The target is a bacterial anti-sigma factor antagonist.

Target sequence: MTVSLRGTREVRDKYQIFRLTGLLDAFSEPTFCKVIEGYVEQGPKDVIISLAQIDFIDSSGLGALVKLVKKAKTEGGSLQIVTNARVTQTVKLVRLEKFFSLRSTLEAAIEYLEKA

Starting minibinder sequence: EAEFEALSDEELEARIARLPPEERPRFRRLLRRFEDYYLGGAEAAFESGEEEEFFRRALRRLA

Predicted starting complex, target first:
Amino acid sequence: MTVSLRGTREVRDKYQIFRLTGLLDAFSEPTFCKVIEGYVEQGPKDVIISLAQIDFIDSSGLGALVKLVKKAKTEGGSLQIVTNARVTQTVKLVRLEKFFSLRSTLEAAIEYLEKA
Amino acid sequence: EAEFEALSDEELEARIARLPPEERPRFRRLLRRFEDYYLGGAEAAFESGEEEEFFRRALRRLA
């Protein structure tokens, strides 16, 4: 059985990292959003979501990311998004580039959180 | 980072021109509504599943 969205979770002292592959769309986003919200509540409250290896994202997936940014903020933390070229183009089309904290690499996202 | 600058109005319209002419006004309206939704001014981005599907497909073509 093939799962359209797959991911791993890595927990560090003050932040947690989710690395995603596959499709972040209307079919996958409800479960994705619920799972991530649960881990944000559990902590750590600073979160990196890496979309570096994601194959596709649509407006439903973007909506999920918006919800997660708001959830992390409500919990007293933040959400960093590692993007790729295609995700960046989609984000720019809907004018979310200033709403999201976008990083070009996972290393940049980590450096940002560790130096803050 | 610096590479994540907003599209200019000209760049956005050039992208929208890739859609069939009859679809462009609807896409522009939905684009504004999607922005209003994430800014917290609207309860929902779309009024129907058909609107959502249209926006999703259009966005896929343009991205």
């Amino acid at each position: 059985m093939t799962v359209s969205l797959r991911g791993t979770r890595e927990v560090r002292d003050k932040y947690q990292i989710f690395r995603l592959t596959g499709l972040l769309d209307a079919f996958s986003e409800p479960t994705f959003c619920k799972v991530i919200e649960g881990y944000v509540e559990q902590g750590p409250k600073d979160v990196i979501i890496s979309l570096a290896q994601i194959d596709f994202i649509d407006s439903s997936g973007l909506g999920a990311l918006v919800k997660l940014v708001k959830k992390a903020k409500t919990e007293g933390g933040s959400l960093q998004i590692v993007t790729n070229a295609r995700v960046t183009q989609t984000v720019k089309l809907v004018r979310l580039e200033k709403f999201f904290s976008l990083r070009s690499t996972l290393e940049a996202a980590i450096e940002y959180l560790e130096k803050a | 980072e610096a590479e994540f600058e907003a599209l200019s109005d000209e760049e956005l319209e050039a992208r929208i021109a890739r859609l069939p002419p009859e679809e462009r006004p609807r896409f522009r309206r939905l684009l504004r509504r999607f922005e209003d939704y994430y800014l917290g001014g609207a309860e929902a981005a779309f009024e129907s599943g058909e609107e959502e599907e249209f926006f999703r497909r259009a966005l896929r073509r343009l991205a």

All structures and binding outcomes here are computed predictions, not measurements.

The first round pairs Y38E with R56Y. Binder Tyr38, in helix 2, rests against target Val66 and Leu96 and makes hydrogen bonds with Lys70, Val94 and Arg95, while binder Arg56, in helix 3, touches target Asp58. With both substitutions, the binder is predicted to bind far less tightly. It has no reliable modelled position on the target. A charge in place of a ring probably suits this hydrophobic patch poorly, though R56Y may share the blame.

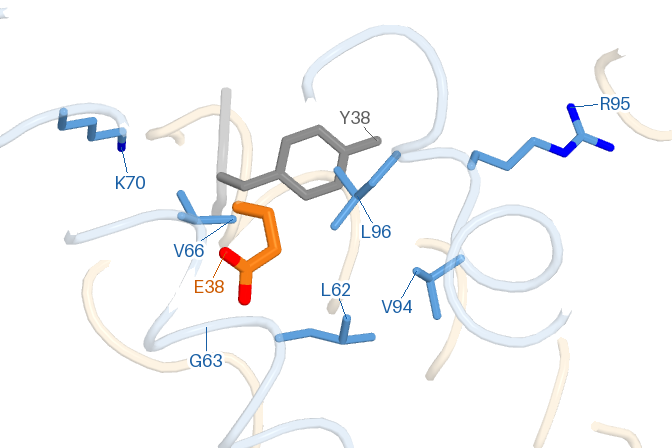
Y38E is shown with the old side chain in gray, the new one in orange and target residues, including Val66, Val94 and Leu96, in blue. The close-ups each come from a single predicted structure, whose polar contacts are dashed; the text follows the consensus of the predictions, so the two can differ.

The next round applies A6I and L12Q to the starting design. Ala6, in the binder's N-terminal loop, touches target Glu97, and Leu12, in its first helix, grazes target Leu93 and Arg95. In the computational screen, the pair is predicted to weaken binding greatly. The complex is too uncertain to read contacts from. Glutamine may unsettle the helix's packing, or branched isoleucine may crowd the loop.

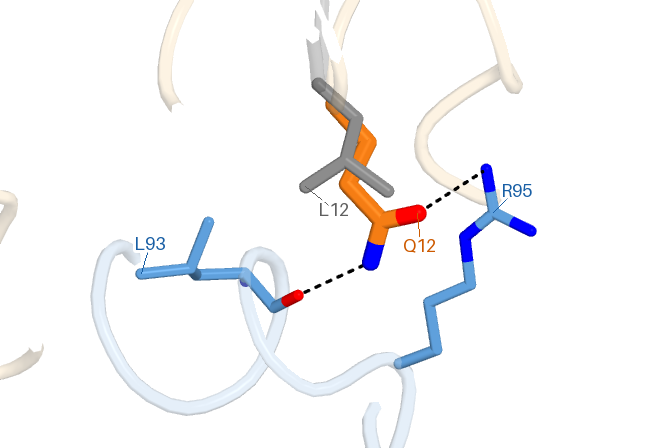
L12Q is shown beside target Leu93 and Arg95.

R32E reverses a charge in the binder's second helix, where Arg32 has no lasting contact with the target. The computed verdict is that it makes little difference, and the starting design stays. Glu32 also holds no contact, which likely explains the indifference.

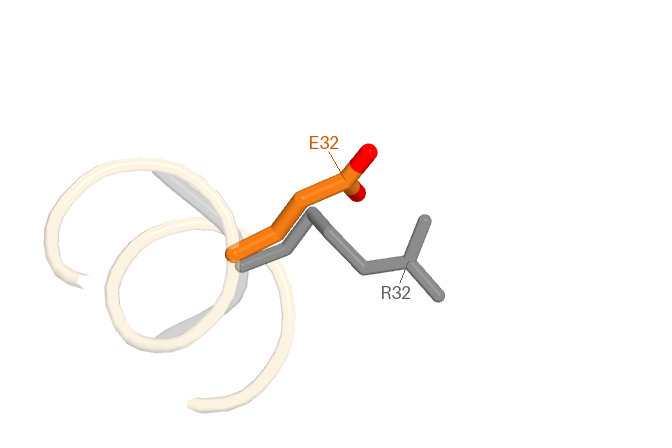
R32E is shown with no target residue near enough to draw.

A6P changes the binder alanine that lies against target Glu97. Introduced into the starting design, it produces a predicted gain in binding and is carried forward. Pro6 touches target Lys98 as well as Glu97. Elsewhere, binder Glu35 reaches target Arg95, and binder Leu62 leaves target Leu93. The proline ring may help by adding surface and stiffening the loop.

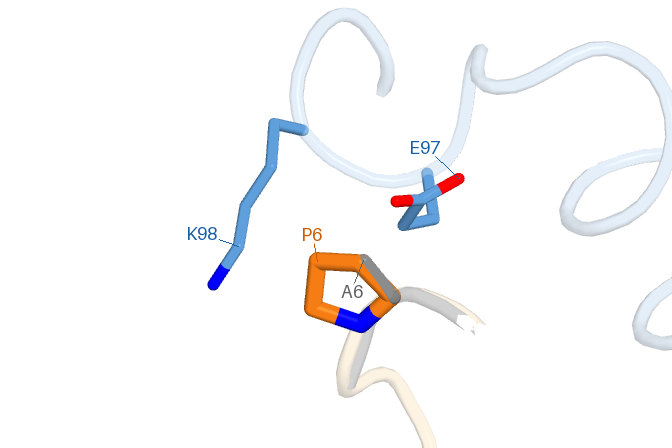
A6P is shown with target Glu97 and Lys98.

P6R and F34L come next, replacing that proline beside target Glu97 and Lys98 and the helix 2 phenylalanine that meets target Ser59 and Val94. What the pair does to predicted binding is strengthen it, and both substitutions are kept. Binder Arg6 forms a salt bridge with target Glu97 and a hydrogen bond to the backbone of target Arg95, despite their like charges. Binder Leu34 keeps the phenylalanine's partners, while binder Tyr38 gains packing against target Leu62 and Val94 and a hydrogen bond to the target's Ser59 backbone. The smaller leucine may let the tyrosine settle in, but neither substitution can be credited alone.

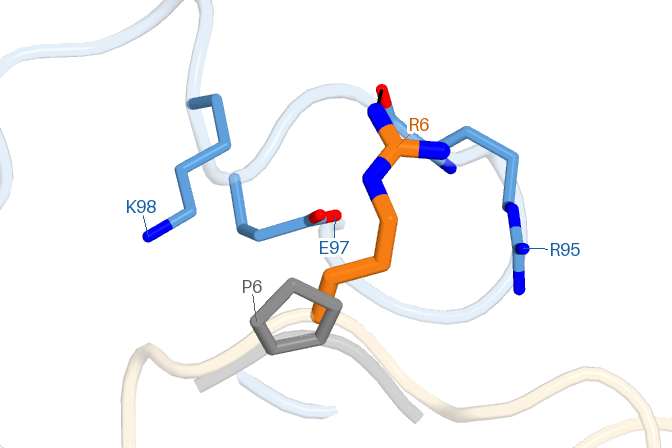
P6R is shown with target Arg95, Glu97 and Lys98.

L7E and S8Y alter neighbors in the binder's loop. Leu7 lies against target Lys92 and Leu93 and makes a backbone hydrogen bond to Arg95, whereas binder Ser8 has no regular partner. With these changes, the binder is expected to bind far less avidly, and neither is kept. No dependable bound arrangement emerges. Putting a charge where leucine made nonpolar contact is a plausible cause, although the added tyrosine could also interfere.

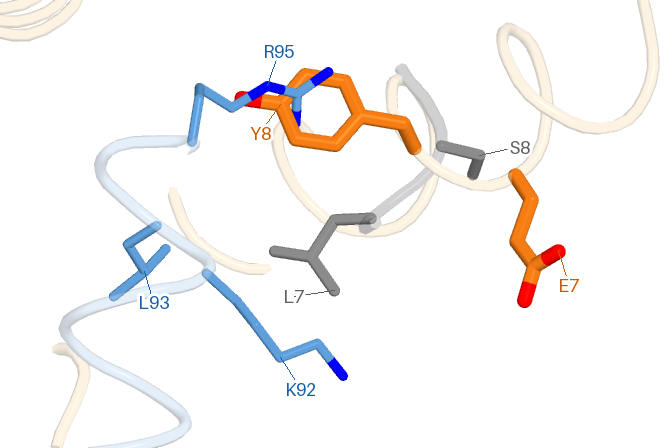
L7E and S8Y are laid onto the earlier design's pose, beside target Lys92, Leu93 and Arg95.

R56E changes a helix 3 arginine that, in the best design so far, touches target Phe56. With R56E, the modelled binder appears to bind more tightly, and the substitution is adopted. Glu56 meets target Asp58 and hydrogen-bonds to both the side chain and backbone of target Ser59. These bonds seem to outweigh the nearby like charge of Asp58, along with the loss of contacts from binder Arg6 to the target's Arg95 backbone, binder Glu52 to target Ser60, and binder Phe55 to target Ser59.

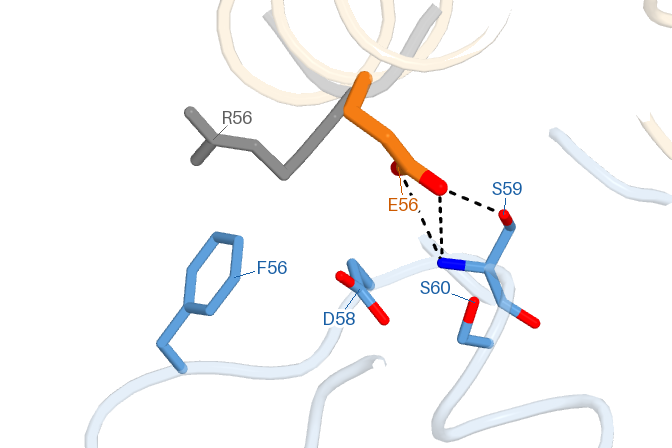
R56E is shown with target Phe56, Asp58, Ser59 and Ser60.

E5Y replaces the binder glutamate whose backbone hydrogen-bonds to target Lys92. The screen predicts much weaker binding, so Glu5 stays. Tyr5 only brushes target Lys92, Glu97 and Lys98, and binder Glu3 also loses its backbone bond to Lys92. Since backbone bonds vanish after a side-chain change, the tyrosine probably displaces this stretch of loop.

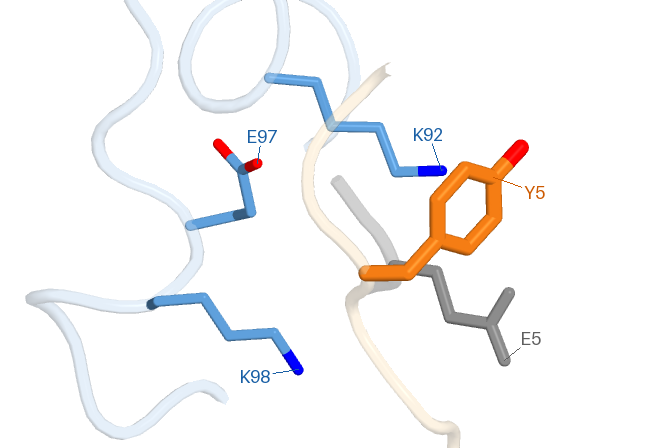
E5Y is shown with target Lys92, Glu97 and Lys98.

R6Q and L62M change the binder arginine lying against target Arg95 and Glu97 and the helix 3 leucine now back against target Leu93. The computed verdict is strongly detrimental, and the pair is dropped. Gln6 touches target Glu97 without a salt bridge, and Met62 still meets target Leu93. Despite gains elsewhere, binder Leu7 loses its hold on target Leu93 and Arg95, and binder Leu59 leaves target Thr90. Those losses may explain the result, but cannot be traced to either substitution.

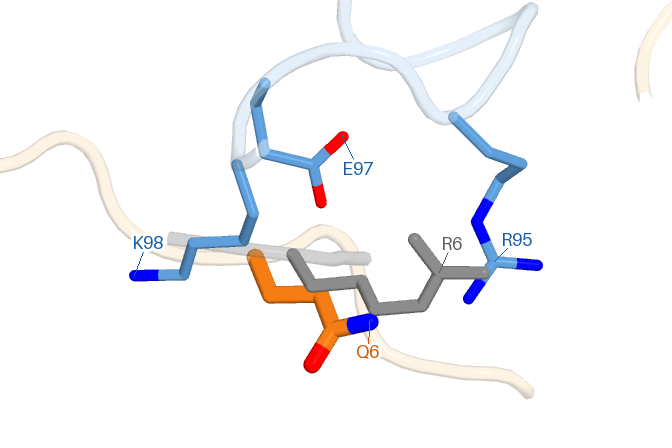
R6Q is shown with target Arg95, Glu97 and Lys98.

F4G removes the binder ring nestled among target Thr83, Thr88, Leu102, Arg103 and Ser104. Introduced into the best design so far, it produces a large predicted loss in binding and is set aside. Gly4 makes only glancing contact with target Lys92 and Glu97, and the backbone bonds from binder Glu3 to target Lys92 and binder Tyr38 to target Lys70 disappear. Phe4 likely anchors the loop, which glycine leaves both untethered and more flexible.

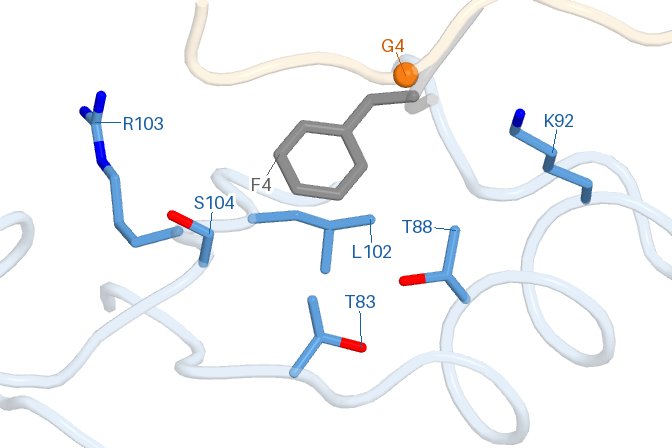
F4G is shown with target residues including Thr83, Thr88, Leu102 and Arg103.

R6S shortens the binder side chain that lies along target Arg95 and pairs with Glu97. What it does to predicted binding is leave it about as it is, so Arg6 remains. Ser6 hydrogen-bonds to target Glu97, and binder Glu3 gains a hydrogen bond to target Ser104. The salt bridge therefore seems dispensable, at least when other polar contacts replace it.

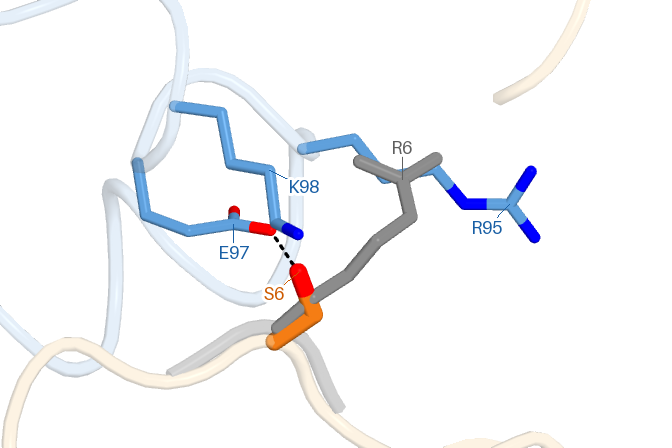
R6S is shown with target Arg95, Glu97 and Lys98.

Y38H replaces the binder tyrosine that now covers target Leu62, Gly63, Val66, Val94 and Leu96 and hydrogen-bonds with Ser59 and Lys70. With histidine, the modelled binder may well bind less avidly, and Tyr38 is retained. His38 keeps only target Leu96, although binder Glu35 picks up target Arg95. The smaller, more polar ring probably cannot fill the patch or reach the backbone of target Ser59.

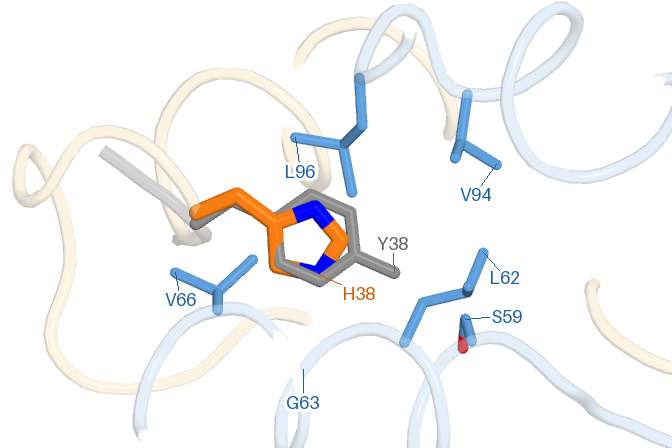
Y38H is shown with target residues including Ser59, Leu62, Val66 and Leu96.

L7A and E56D trim the binder leucine beside target Lys92, Leu93 and Arg95 and the glutamate bonded to target Ser59. In the screen, they are predicted to weaken binding sharply, and neither goes forward. Ala7 has no persistent contact, whereas Asp56 preserves the hydrogen bonds to Ser59. Some contacts form elsewhere, but binder Arg6 loses its salt bridge, and binder Leu34 and Leu59 leave target Val94. This points toward the missing leucine, without clearing the aspartate.

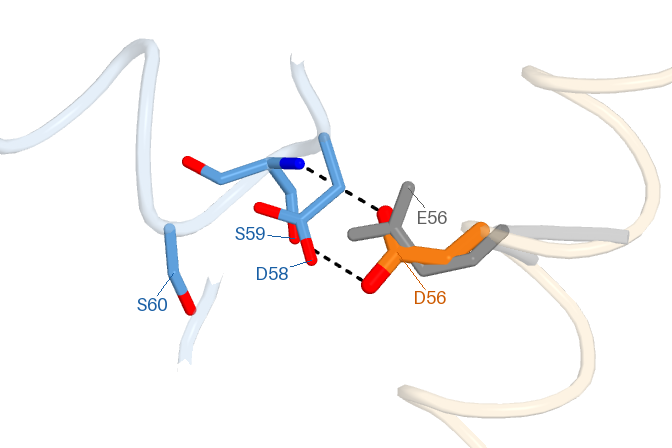
E56D is shown with target Asp58, Ser59 and Ser60.

L7Q and Y38L change the same binder leucine, next to target Leu93, and the tyrosine in the patch around target Val66 and Leu96. The computed verdict is heavily detrimental, leaving the best design so far unchanged. The variant cannot be placed on the target with any certainty. Two nonpolar contact sites are probably weakened together, and leucine also lacks the tyrosine's hydroxyl.

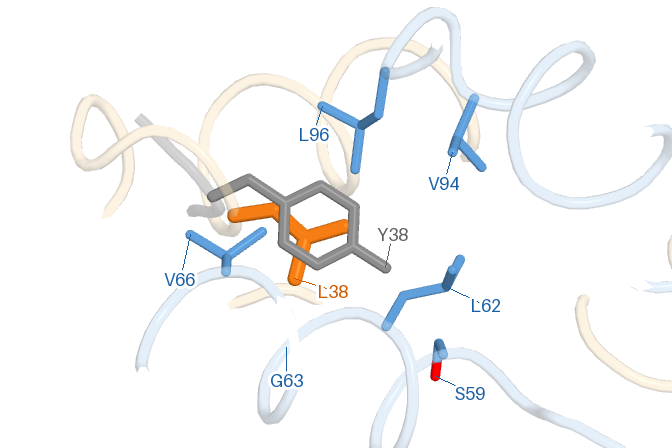
Y38L is shown with target residues including Ser59, Val66, Val94 and Leu96.

E5W and L34K replace the binder glutamate bonded through its backbone to target Lys92 and the leucine against target Ser59 and Val94. Introduced together, they produce a steep predicted loss in binding and are discarded. No trustworthy complex results. Tryptophan may disturb the loop as tyrosine seemed to, and lysine may be ill suited beside a valine.

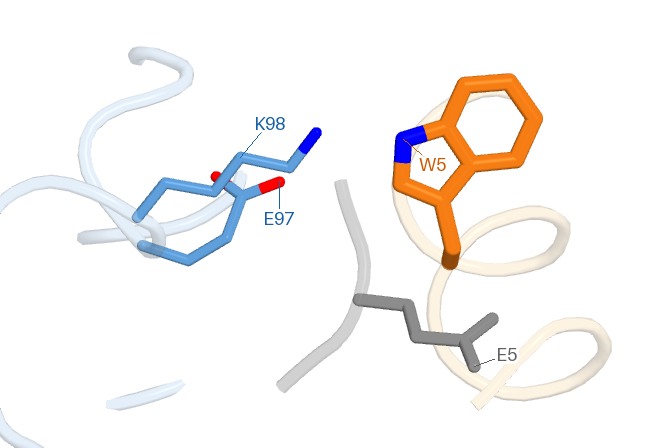
E5W is shown with target Glu97 and Lys98.

R6P and L34F restore earlier binder residues, replacing the arginine paired with target Glu97 and the leucine beside target Ser59 and Val94. With them, the binder is expected to bind much less avidly, so Arg6 and Leu34 stay. Pro6 touches target Glu97 and Lys98, and Phe34 keeps the leucine's partners. However, binder Leu7 loses its backbone bond to target Arg95, and binder Tyr38 withdraws from target Leu62 and Val94. Proline ranked above alanine earlier, so the likely lesson is that the Arg6 and Leu34 combination seats its neighbors better still.

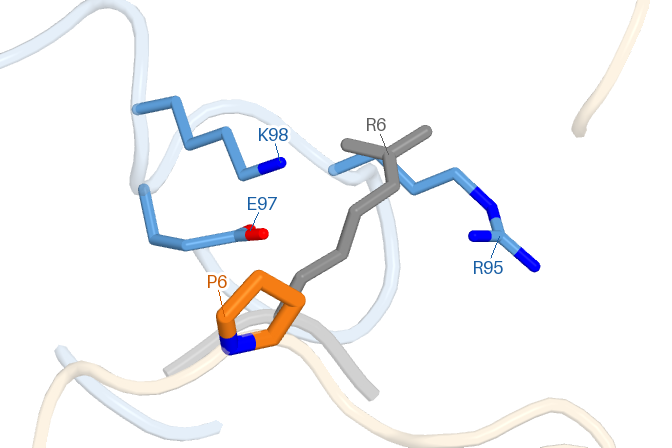
R6P is shown with target Arg95, Glu97 and Lys98.

The best design overall carries A6R, F34L and R56E relative to the start. It is predicted to bind far better, with a confidently modelled interface.

Final sequence: EAEFERLSDEELEARIARLPPEERPRFRRLLRRLEDYYLGGAEAAFESGEEEEFFERALRRLA

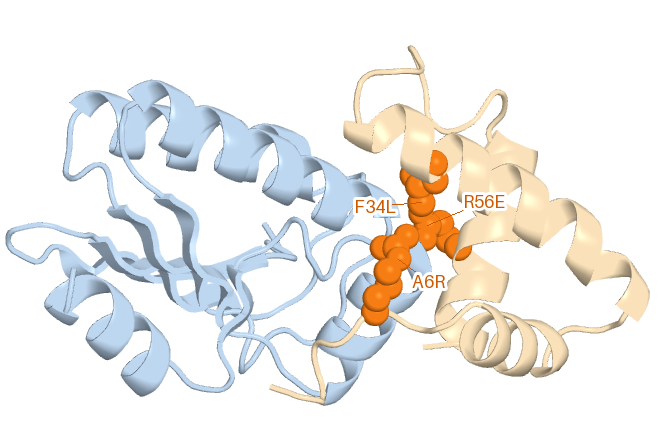
The final complex is shown with the target in pale blue, the binder in pale orange and the side chains that differ from the start as orange spheres.

Against this target, the predictions favor two aromatic anchors on the binder: Phe4 near target Thr88 and Leu102, and Tyr38 on the hydrophobic patch around target Val66 and Leu96. Binder leucines 7, 31, 34, 59 and 62 cover target Leu93 and Val94, though none is tested alone. Glutamate is favored over arginine at binder position 56, where it hydrogen-bonds to target Ser59. Alongside Leu34, binder position 6 does about equally well with arginine or serine facing target Glu97, and position 32 tolerates either charge.

The predictions also favor keeping binder Glu5, with the loop backbone bonded to target Lys92. They argue against an aromatic residue at position 5, glycine at position 4 and a smaller side chain at position 38. On the evidence of paired substitutions only, they also discourage a short or polar residue at position 7 and lysine at position 34.